# Mutating a minibinder against a Eucalyptus S-protein homolog

The target, an S-protein homolog from Eucalyptus: MGKVTVLINNRLGGDAILRVHCKSKNNDLGVHDIKESWSFSFTPKFFGGTLFFCSFSWPGRFEWFDIYKEKRDVRFCEQCIWKISPKGPCRLSDSAEFDVCYPWNPKPPM

The starting minibinder: DDDDDDDQVVVVGFNSKETKIIDKFLRELKRGNPEGMKEEFEEAMKKFPDGSQAKKFLKIILEFFEKKYGAEEEEE

Folding the sequences together gives this model.
């Protein structure tokens, strides 16, 4: 069972469109220009190791983040809701706050 | 040795109306506004077909809200 959903919510401010391109090793989810929210669902691998890494771009910025890392995330969310702001991605926690925050990755995975 | 995972990815696009509703409720969840939100969630859920991803996400958002603010619903 264990289907996971990742939702990405655009909190850049202004009317900035968030361009997201997510990939795993065997999947390319394509480029999505997000006004408000976008999501995808998947079934994690039975031995772990599922990774979705994404580029996030908007005027003047281009950033990377591993939006889903099974070792990091599987124990904390089946519905993993992320707010994307210029300061970085923050995930919704059980306290119903976007208080699990990470810095942007310094470079893309590879 | 590397990447033998099978595809079981479903990409869900929300139309602009669904996206605005989802965004609205994510903002309401953050603000902690329990009064009236349950009715608004239920009204919004009626607009979406059963099984649609938008409806599933509204239910998830409501569950987070009830988990966090459930005691507030019992206040008088």
């Amino acid at each position: 069972m264990g289907k996971v959903t990742v939702l990405i919510n655009n909190r850049l401010g202004g009317d900035a469109i968030l361009r997201v391109h997510c990939k795993s090793k065997n999947n390319d989810l394509g480029v999505h220009d997000i006004k408000e929210s976008w999501s995808f669902s998947f079934t994690p691998k039975f031995f772990g190791g599922t990774l979705f890494f994404c580029s996030f771009s908007w005027p003047g910025r281009f950033e990377w983040f591993d939006i889903y890392k099974e070792k990091r995330d599987v124990r904390f969310c089946e519905q993993c809701i992320w707010k994307i702001s210029p300061k970085g991605p923050c995930r919704l926690s059980d306290s119903a706050e976007f208080d699990v925050c990470y810095p942007w990755n310094p470079k893309p995975p590879m | 040795d590397d990447d033998d995972d099978d595809d079981q990815v479903v990409v869900v696009g929300f139309n602009s109306k669904e996206t605005k509703i989802i965004d609205k409720f994510l903002r309401e969840l953050k603000r902690g506004n329990p009064e009236g939100m349950k009715e608004e969630f239920e009204e919004a859920m009626k607009k979406f077909p059963d099984g649609s991803q938008a409806k599933k996400f509204l239910k998830i958002i409501l569950e987070f809200f009830e988990k966090k603010y459930g005691a507030e619903e019992e206040e008088e």

All structures and outcomes here were computed, and none was confirmed by experiment.

## Round 1: D3Y, L26S, K68L

The mutations replaced the binder's loop residue Asp3, Leu26 in helix 1 and Lys68 in helix 3. Their partners were unknown because the starting design could not be placed reliably on the target.

The predicted effect was negative, so the start remained the incumbent, the best design so far. The variant's placement was also uncertain, leaving no contacts to explain the result.

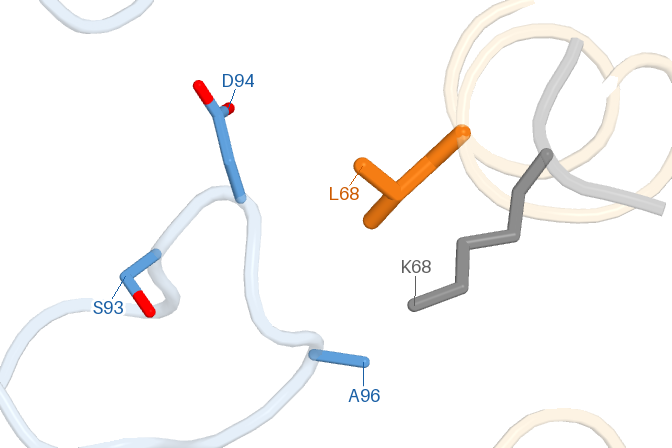
K68L near target Ser93, Asp94 and Ala96, with the old side chain gray, the new one orange and target residues blue. Each close-up shows one of several predicted models, with close polar atoms joined by dashes; some don't hold up in repeat predictions, and the text doesn't count them.

## Round 2: V10T, K20R, K30E

Binder Val10, in the N-terminal loop, and Lys20 and Lys30, in helix 1, likewise had no assignable partners.

The calculation favored their replacement, and this variant became the incumbent. Thr10 paired backbones with target Ser41, Arg20 made a backbone hydrogen bond with target Glu36, and Glu30 formed a salt bridge with target Arg11 while resting against Phe98. The charge reversal plausibly helped anchor helix 1, though it was not tested alone.

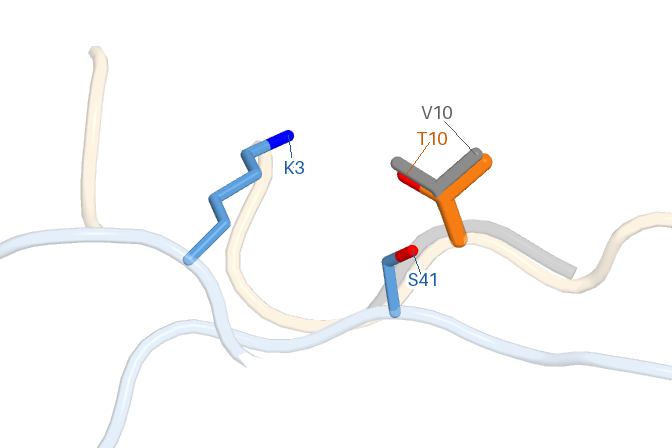
V10T beside target Lys3 and Ser41.

## Round 3: L26E, R27Q, K56M

Binder Leu26 had rested on target Ile81, and Arg27 against the similarly charged target Arg11. Lys56, in helix 3, had no consistent partner.

The modelled interaction became much weaker, and the binder lost its defined placement. Putting a carboxylate against hydrophobic Ile81 may have contributed.

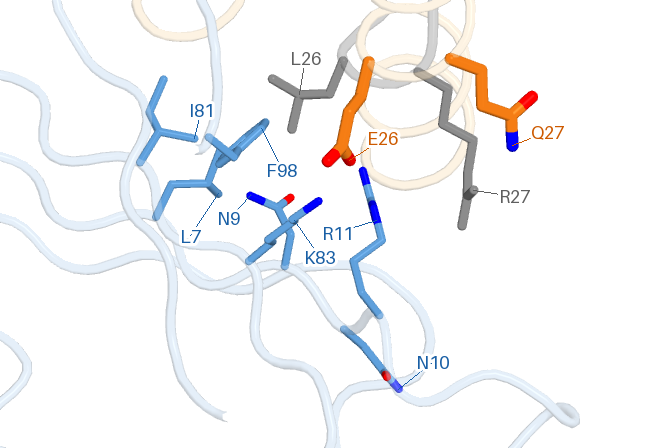
L26E and R27Q, overlaid on the earlier pose, near target Arg11 and Ile81.

## Round 4: V9Y, D23Y

In the binder's loop, Val9 had nestled against target Asn27, Leu29 and Phe52, while Asp23 in helix 1 formed a salt bridge with target Arg11.

The double tyrosine variant was expected to be a weaker binder. It had no dependable pose, perhaps because one ring crowded the valine's site while the other removed a charge pair.

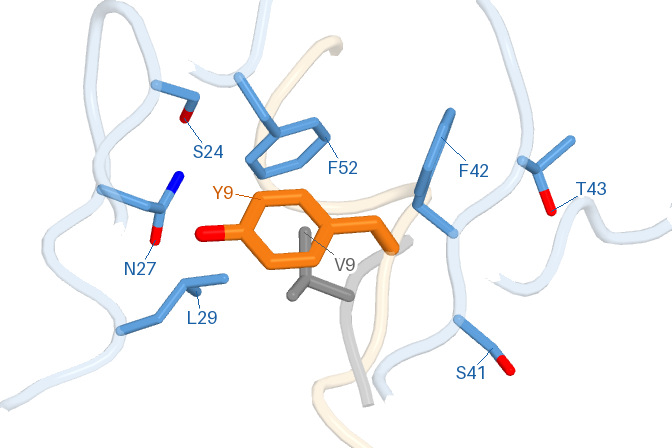
V9Y among target Asn27, Leu29 and Phe52.

## Round 5: D6P, T10Y, F65Y

Neither the binder's loop residue Asp6 nor Phe65 in helix 3 had a lasting contact. Thr10 paired backbones with target Ser41.

These mutations were predicted to strengthen binding and were carried forward. In a shifted pose, Pro6 lay against target Phe42, Thr50 and Phe52, Tyr10 kept the backbone pairing, and Tyr65 reached target Ala96. Binder Asp5 gained hydrogen bonds to target Ser24 and the backbone of Lys25 and Asn26, although some contacts elsewhere disappeared. Proline's rigid, nonpolar ring probably suited the aromatic patch, but its share of the gain was not isolated.

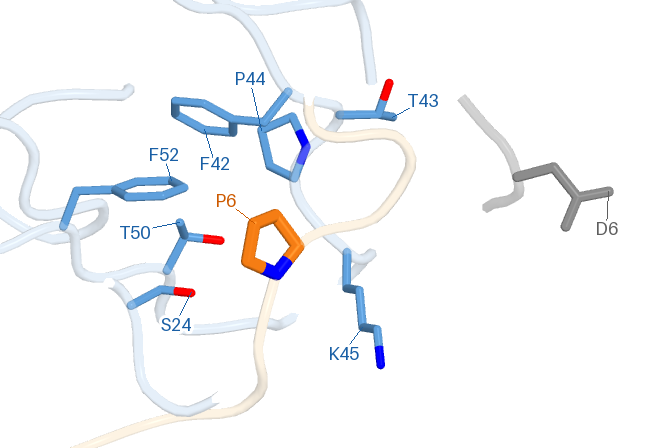
D6P beside target Phe42, Thr50 and Phe52, with the old binder overlaid on the new pose.

## Round 6: D5T, Q8M

Binder Asp5 had hydrogen-bonded along the target loop from Ser24 to Asn27, whereas Gln8 only grazed target Ser41 through Thr43.

The calculation strongly disfavored the pair. Thr5 and Met8 made backbone hydrogen bonds with target Lys45 and Thr43, respectively, but the aspartate's network and binder Pro6's packing vanished. A neutral hydroxyl apparently could not replace a carboxylate that accepted hydrogen bonds.

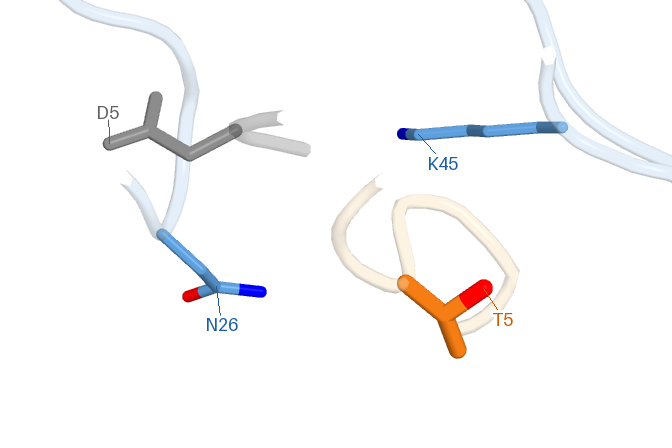
D5T near target Asn26 and Lys45.

## Round 7: D4E, P6N, F14Y

Within the binder's loop, Asp4 had brushed target Gly49 and Thr50, and Pro6 occupied the aromatic patch. Phe14 touched target Thr5 and made a backbone hydrogen bond with Ser39.

Predicted binding weakened. Glu4 and Asn6 found no stable partners, Tyr14 leaned on target Ser39, and binder Asp5 lost hydrogen bonds. Proline may therefore have helped position its neighbor.

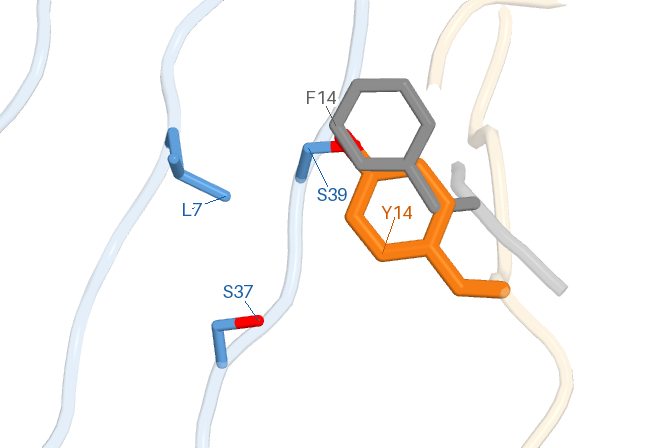
F14Y near target Leu7, Ser37 and Ser39.

## Round 8: F14L, L29K, I61E

Binder Phe14 had contacted target Thr5 and Ser39, Leu29 in helix 1 met target Ala96, and Ile61 in helix 3 met target Leu92.

The predicted effect was strongly negative, with no reliable placement. Burying charges against nonpolar partners is costly and offered a likely explanation, alongside the lost aromatic ring.

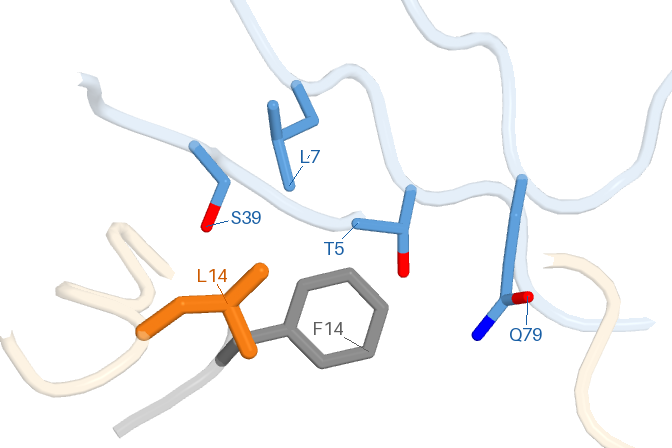
F14L near target Thr5, Leu7 and Ser39.

## Round 9: D2Y, D5Y

Tyrosines replaced binder Asp2, which had no regular partner, and Asp5, which held the target's Ser24 to Asn27 loop.

The modelled interaction got weaker. The binder shifted, Tyr2 remained unengaged, Tyr5 merely skimmed target Asn26, and binder Pro6 left its patch. As with threonine, losing the small carboxylate seemed to unseat this segment.

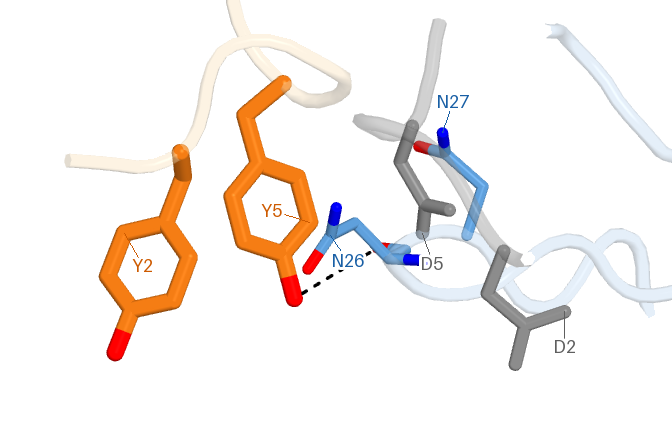
D5Y and D2Y, shown with target Asn26 and Asn27.

## Round 10: I22R, R27K, L29M

Along binder helix 1, Ile22 had lightly touched target Leu7, Arg27 lay against target Arg11, and Leu29 against target Ala96.

This variant was expected to be a much weaker binder and could not be positioned with confidence. A new charge near Leu7 was one possible cause, although the two milder substitutions could not be excluded.

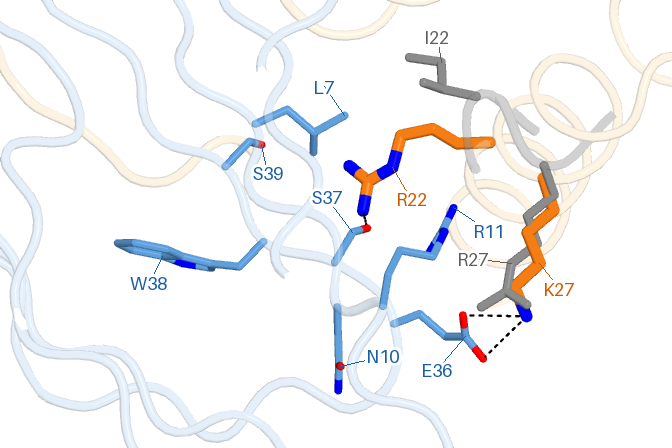
R27K and I22R near target Leu7, Arg11 and Glu36.

## Round 11: D23S, F57L

Binder Asp23 had a salt bridge with target Arg11 but also sat near the negative target Glu36. Phe57, in helix 3, rested on target Gln79.

The calculation strongly favored the pair, which entered the incumbent. Ser23 touched target Glu36 and hydrogen-bonded to Ser37, while Leu57 contacted both target Gln79 and Ile81. Relief of repulsion may have outweighed the lost salt bridge, and leucine may have fitted the strand surface better.

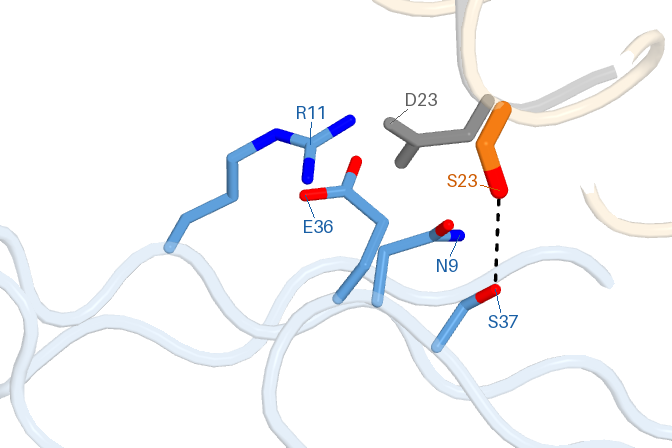
D23S among target Arg11, Glu36 and Ser37.

## Round 12: Y10T, M37R, I60A

Binder Tyr10 had paired backbones with target Ser41, Met37 in helix 2 had no persistent target contact, and Ile60 in helix 3 grazed target Gln79.

Together the mutations were predicted to weaken binding greatly. Thr10 kept the pairing and Ala60 met target Gln79, but the pose moved and binder Asp5 lost bonds to target Ser24 and Lys25. Contacts at the mutated sites did not explain the loss.

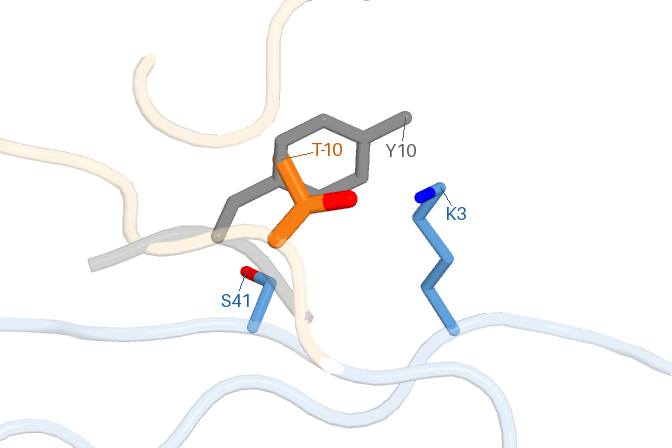
Y10T beside target Lys3 and Ser41.

## Round 13: Y10T, M37R

The same mutations of binder Tyr10, the partner of target Ser41, and unengaged Met37 were now made without I60A.

Again the predicted effect was strongly negative, so a large loss did not require I60A. Thr10 still paired with Ser41, but binder Val11 and Gly13 lost backbone bonds to target Trp38 and Ser39. Either tyrosine had supported the loop or arginine disturbed the binder's fold, or perhaps both; the contacts could not tell.

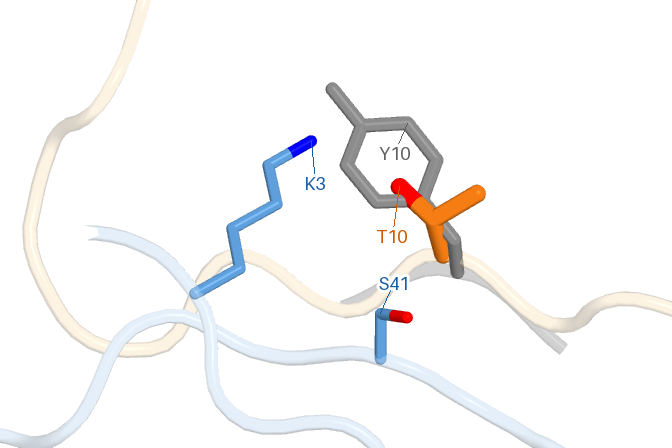
Y10T with target Lys3 and Ser41 alongside.

## Round 14: L57F, K68S

In binder helix 3, Leu57 had lain on target Gln79 and Ile81, and Lys68 formed a salt bridge with target Glu97.

Modelled binding became far weaker. Phe57 additionally reached target Leu7 and Ser68 bonded to the backbone of target Ser95, but the salt bridge and some binder Asp5 contacts were gone. The lost charge pair or the bulkier ring may have cost more than the new contacts returned.

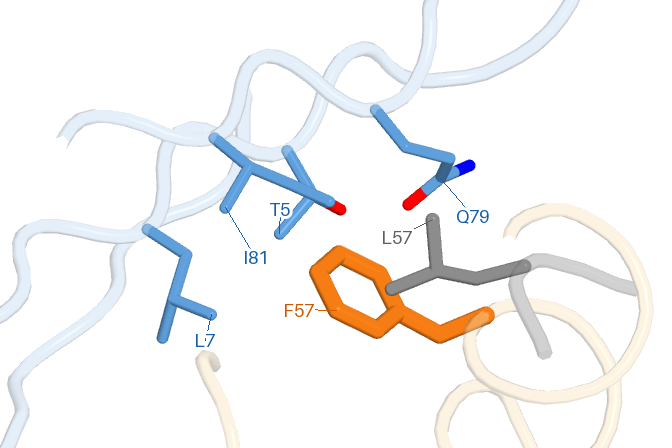
L57F among target Leu7, Gln79 and Ile81.

## Round 15: G13N, F14Y, T19A

Binder Gly13 and Phe14 had made backbone hydrogen bonds with target Ser39, with the ring against target Thr5 and Leu7. Thr19, in helix 1, brushed target Ser37.

The calculation disfavored this set. Tyr14 engaged target Ser37 through Ser39 instead of Thr5 and Leu7, Asn13 lost the backbone pairing, and Ala19 stayed peripheral. Glycine's flexibility probably permitted that pairing, while tyrosine's hydroxyl may have drawn the ring toward polar partners.

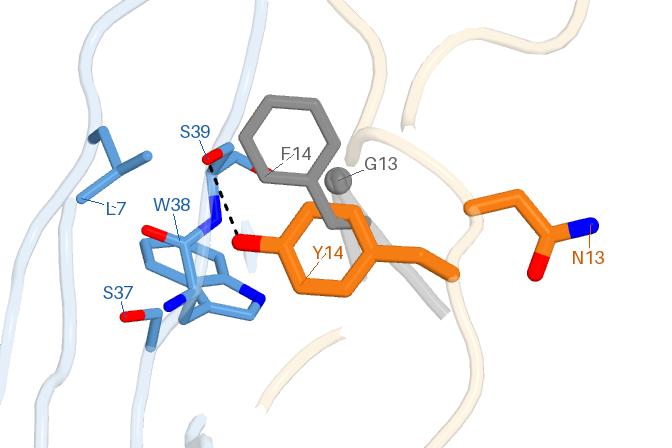
F14Y and G13N near target Ser37, Trp38 and Ser39.

## Round 16: R27L, M37R, I61L

Binder Arg27 lay against target Arg11 and by now also formed a salt bridge with target Glu36. Met37 had no steady partner, and Ile61 touched target Leu92.

A much weaker binder was predicted. Leu27 still met Arg11 but could not pair with Glu36, Leu61 only skimmed target Ile81 and Leu92, and Arg37 stayed unengaged. The missing salt bridge, looser packing or an indirect effect of M37R could each have contributed.

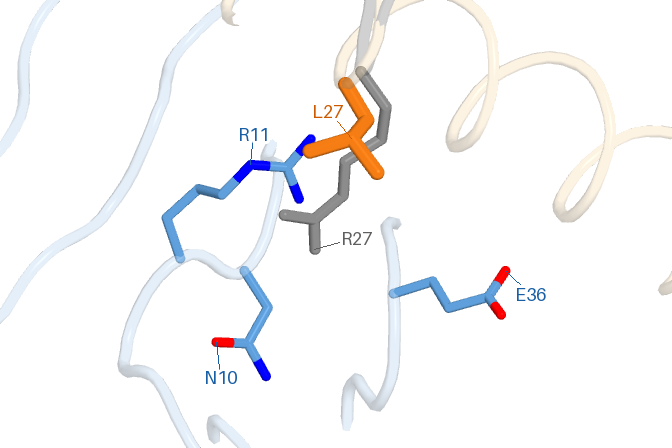
R27L near target Asn10, Arg11 and Glu36.

## What this target wants from a binder

The best design came from round 11 and was expected to bind far more strongly than the start, with a confidently modelled interface. It carried D6P, V10Y, K20R, D23S, K30E, F57L and F65Y.

Its sequence: DDDDDPDQVYVVGFNSKETRIISKFLRELERGNPEGMKEEFEEAMKKFPDGSQAKKLLKIILEFYEKKYGAEEEEE

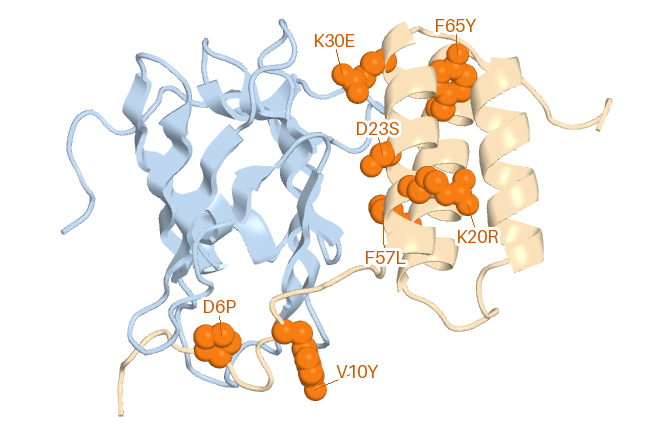
The final complex, with the target pale blue, the binder pale orange and side chains that differ from the start as orange spheres.

The predictions favored a binder loop running along target Ser39 to Thr43, pairing backbones through Asp7, Tyr10 and a flexible Gly13. That loop did best with a small carboxylate at position 5 for target Ser24 to Asn27, proline at 6 for target Phe42 and Phe52, and phenylalanine at 14 for target Thr5 and Leu7.

On the binder's helices, they favored aliphatic Leu26, Leu57 and Ile61 against target Ile81 and Leu92, and a small, neutral Ser23 beside target Glu36. Binder Arg27, Glu30 and Lys68 supplied opposite charges for target Glu36, Arg11 and Glu97, respectively.

Disfavored designs put charges on the nonpolar face, replaced binder Asp5, Pro6 or Phe14, added bulk at positions 9 or 13, or carried M37R. Because mutations always came in groups, each single-position preference remained an inference.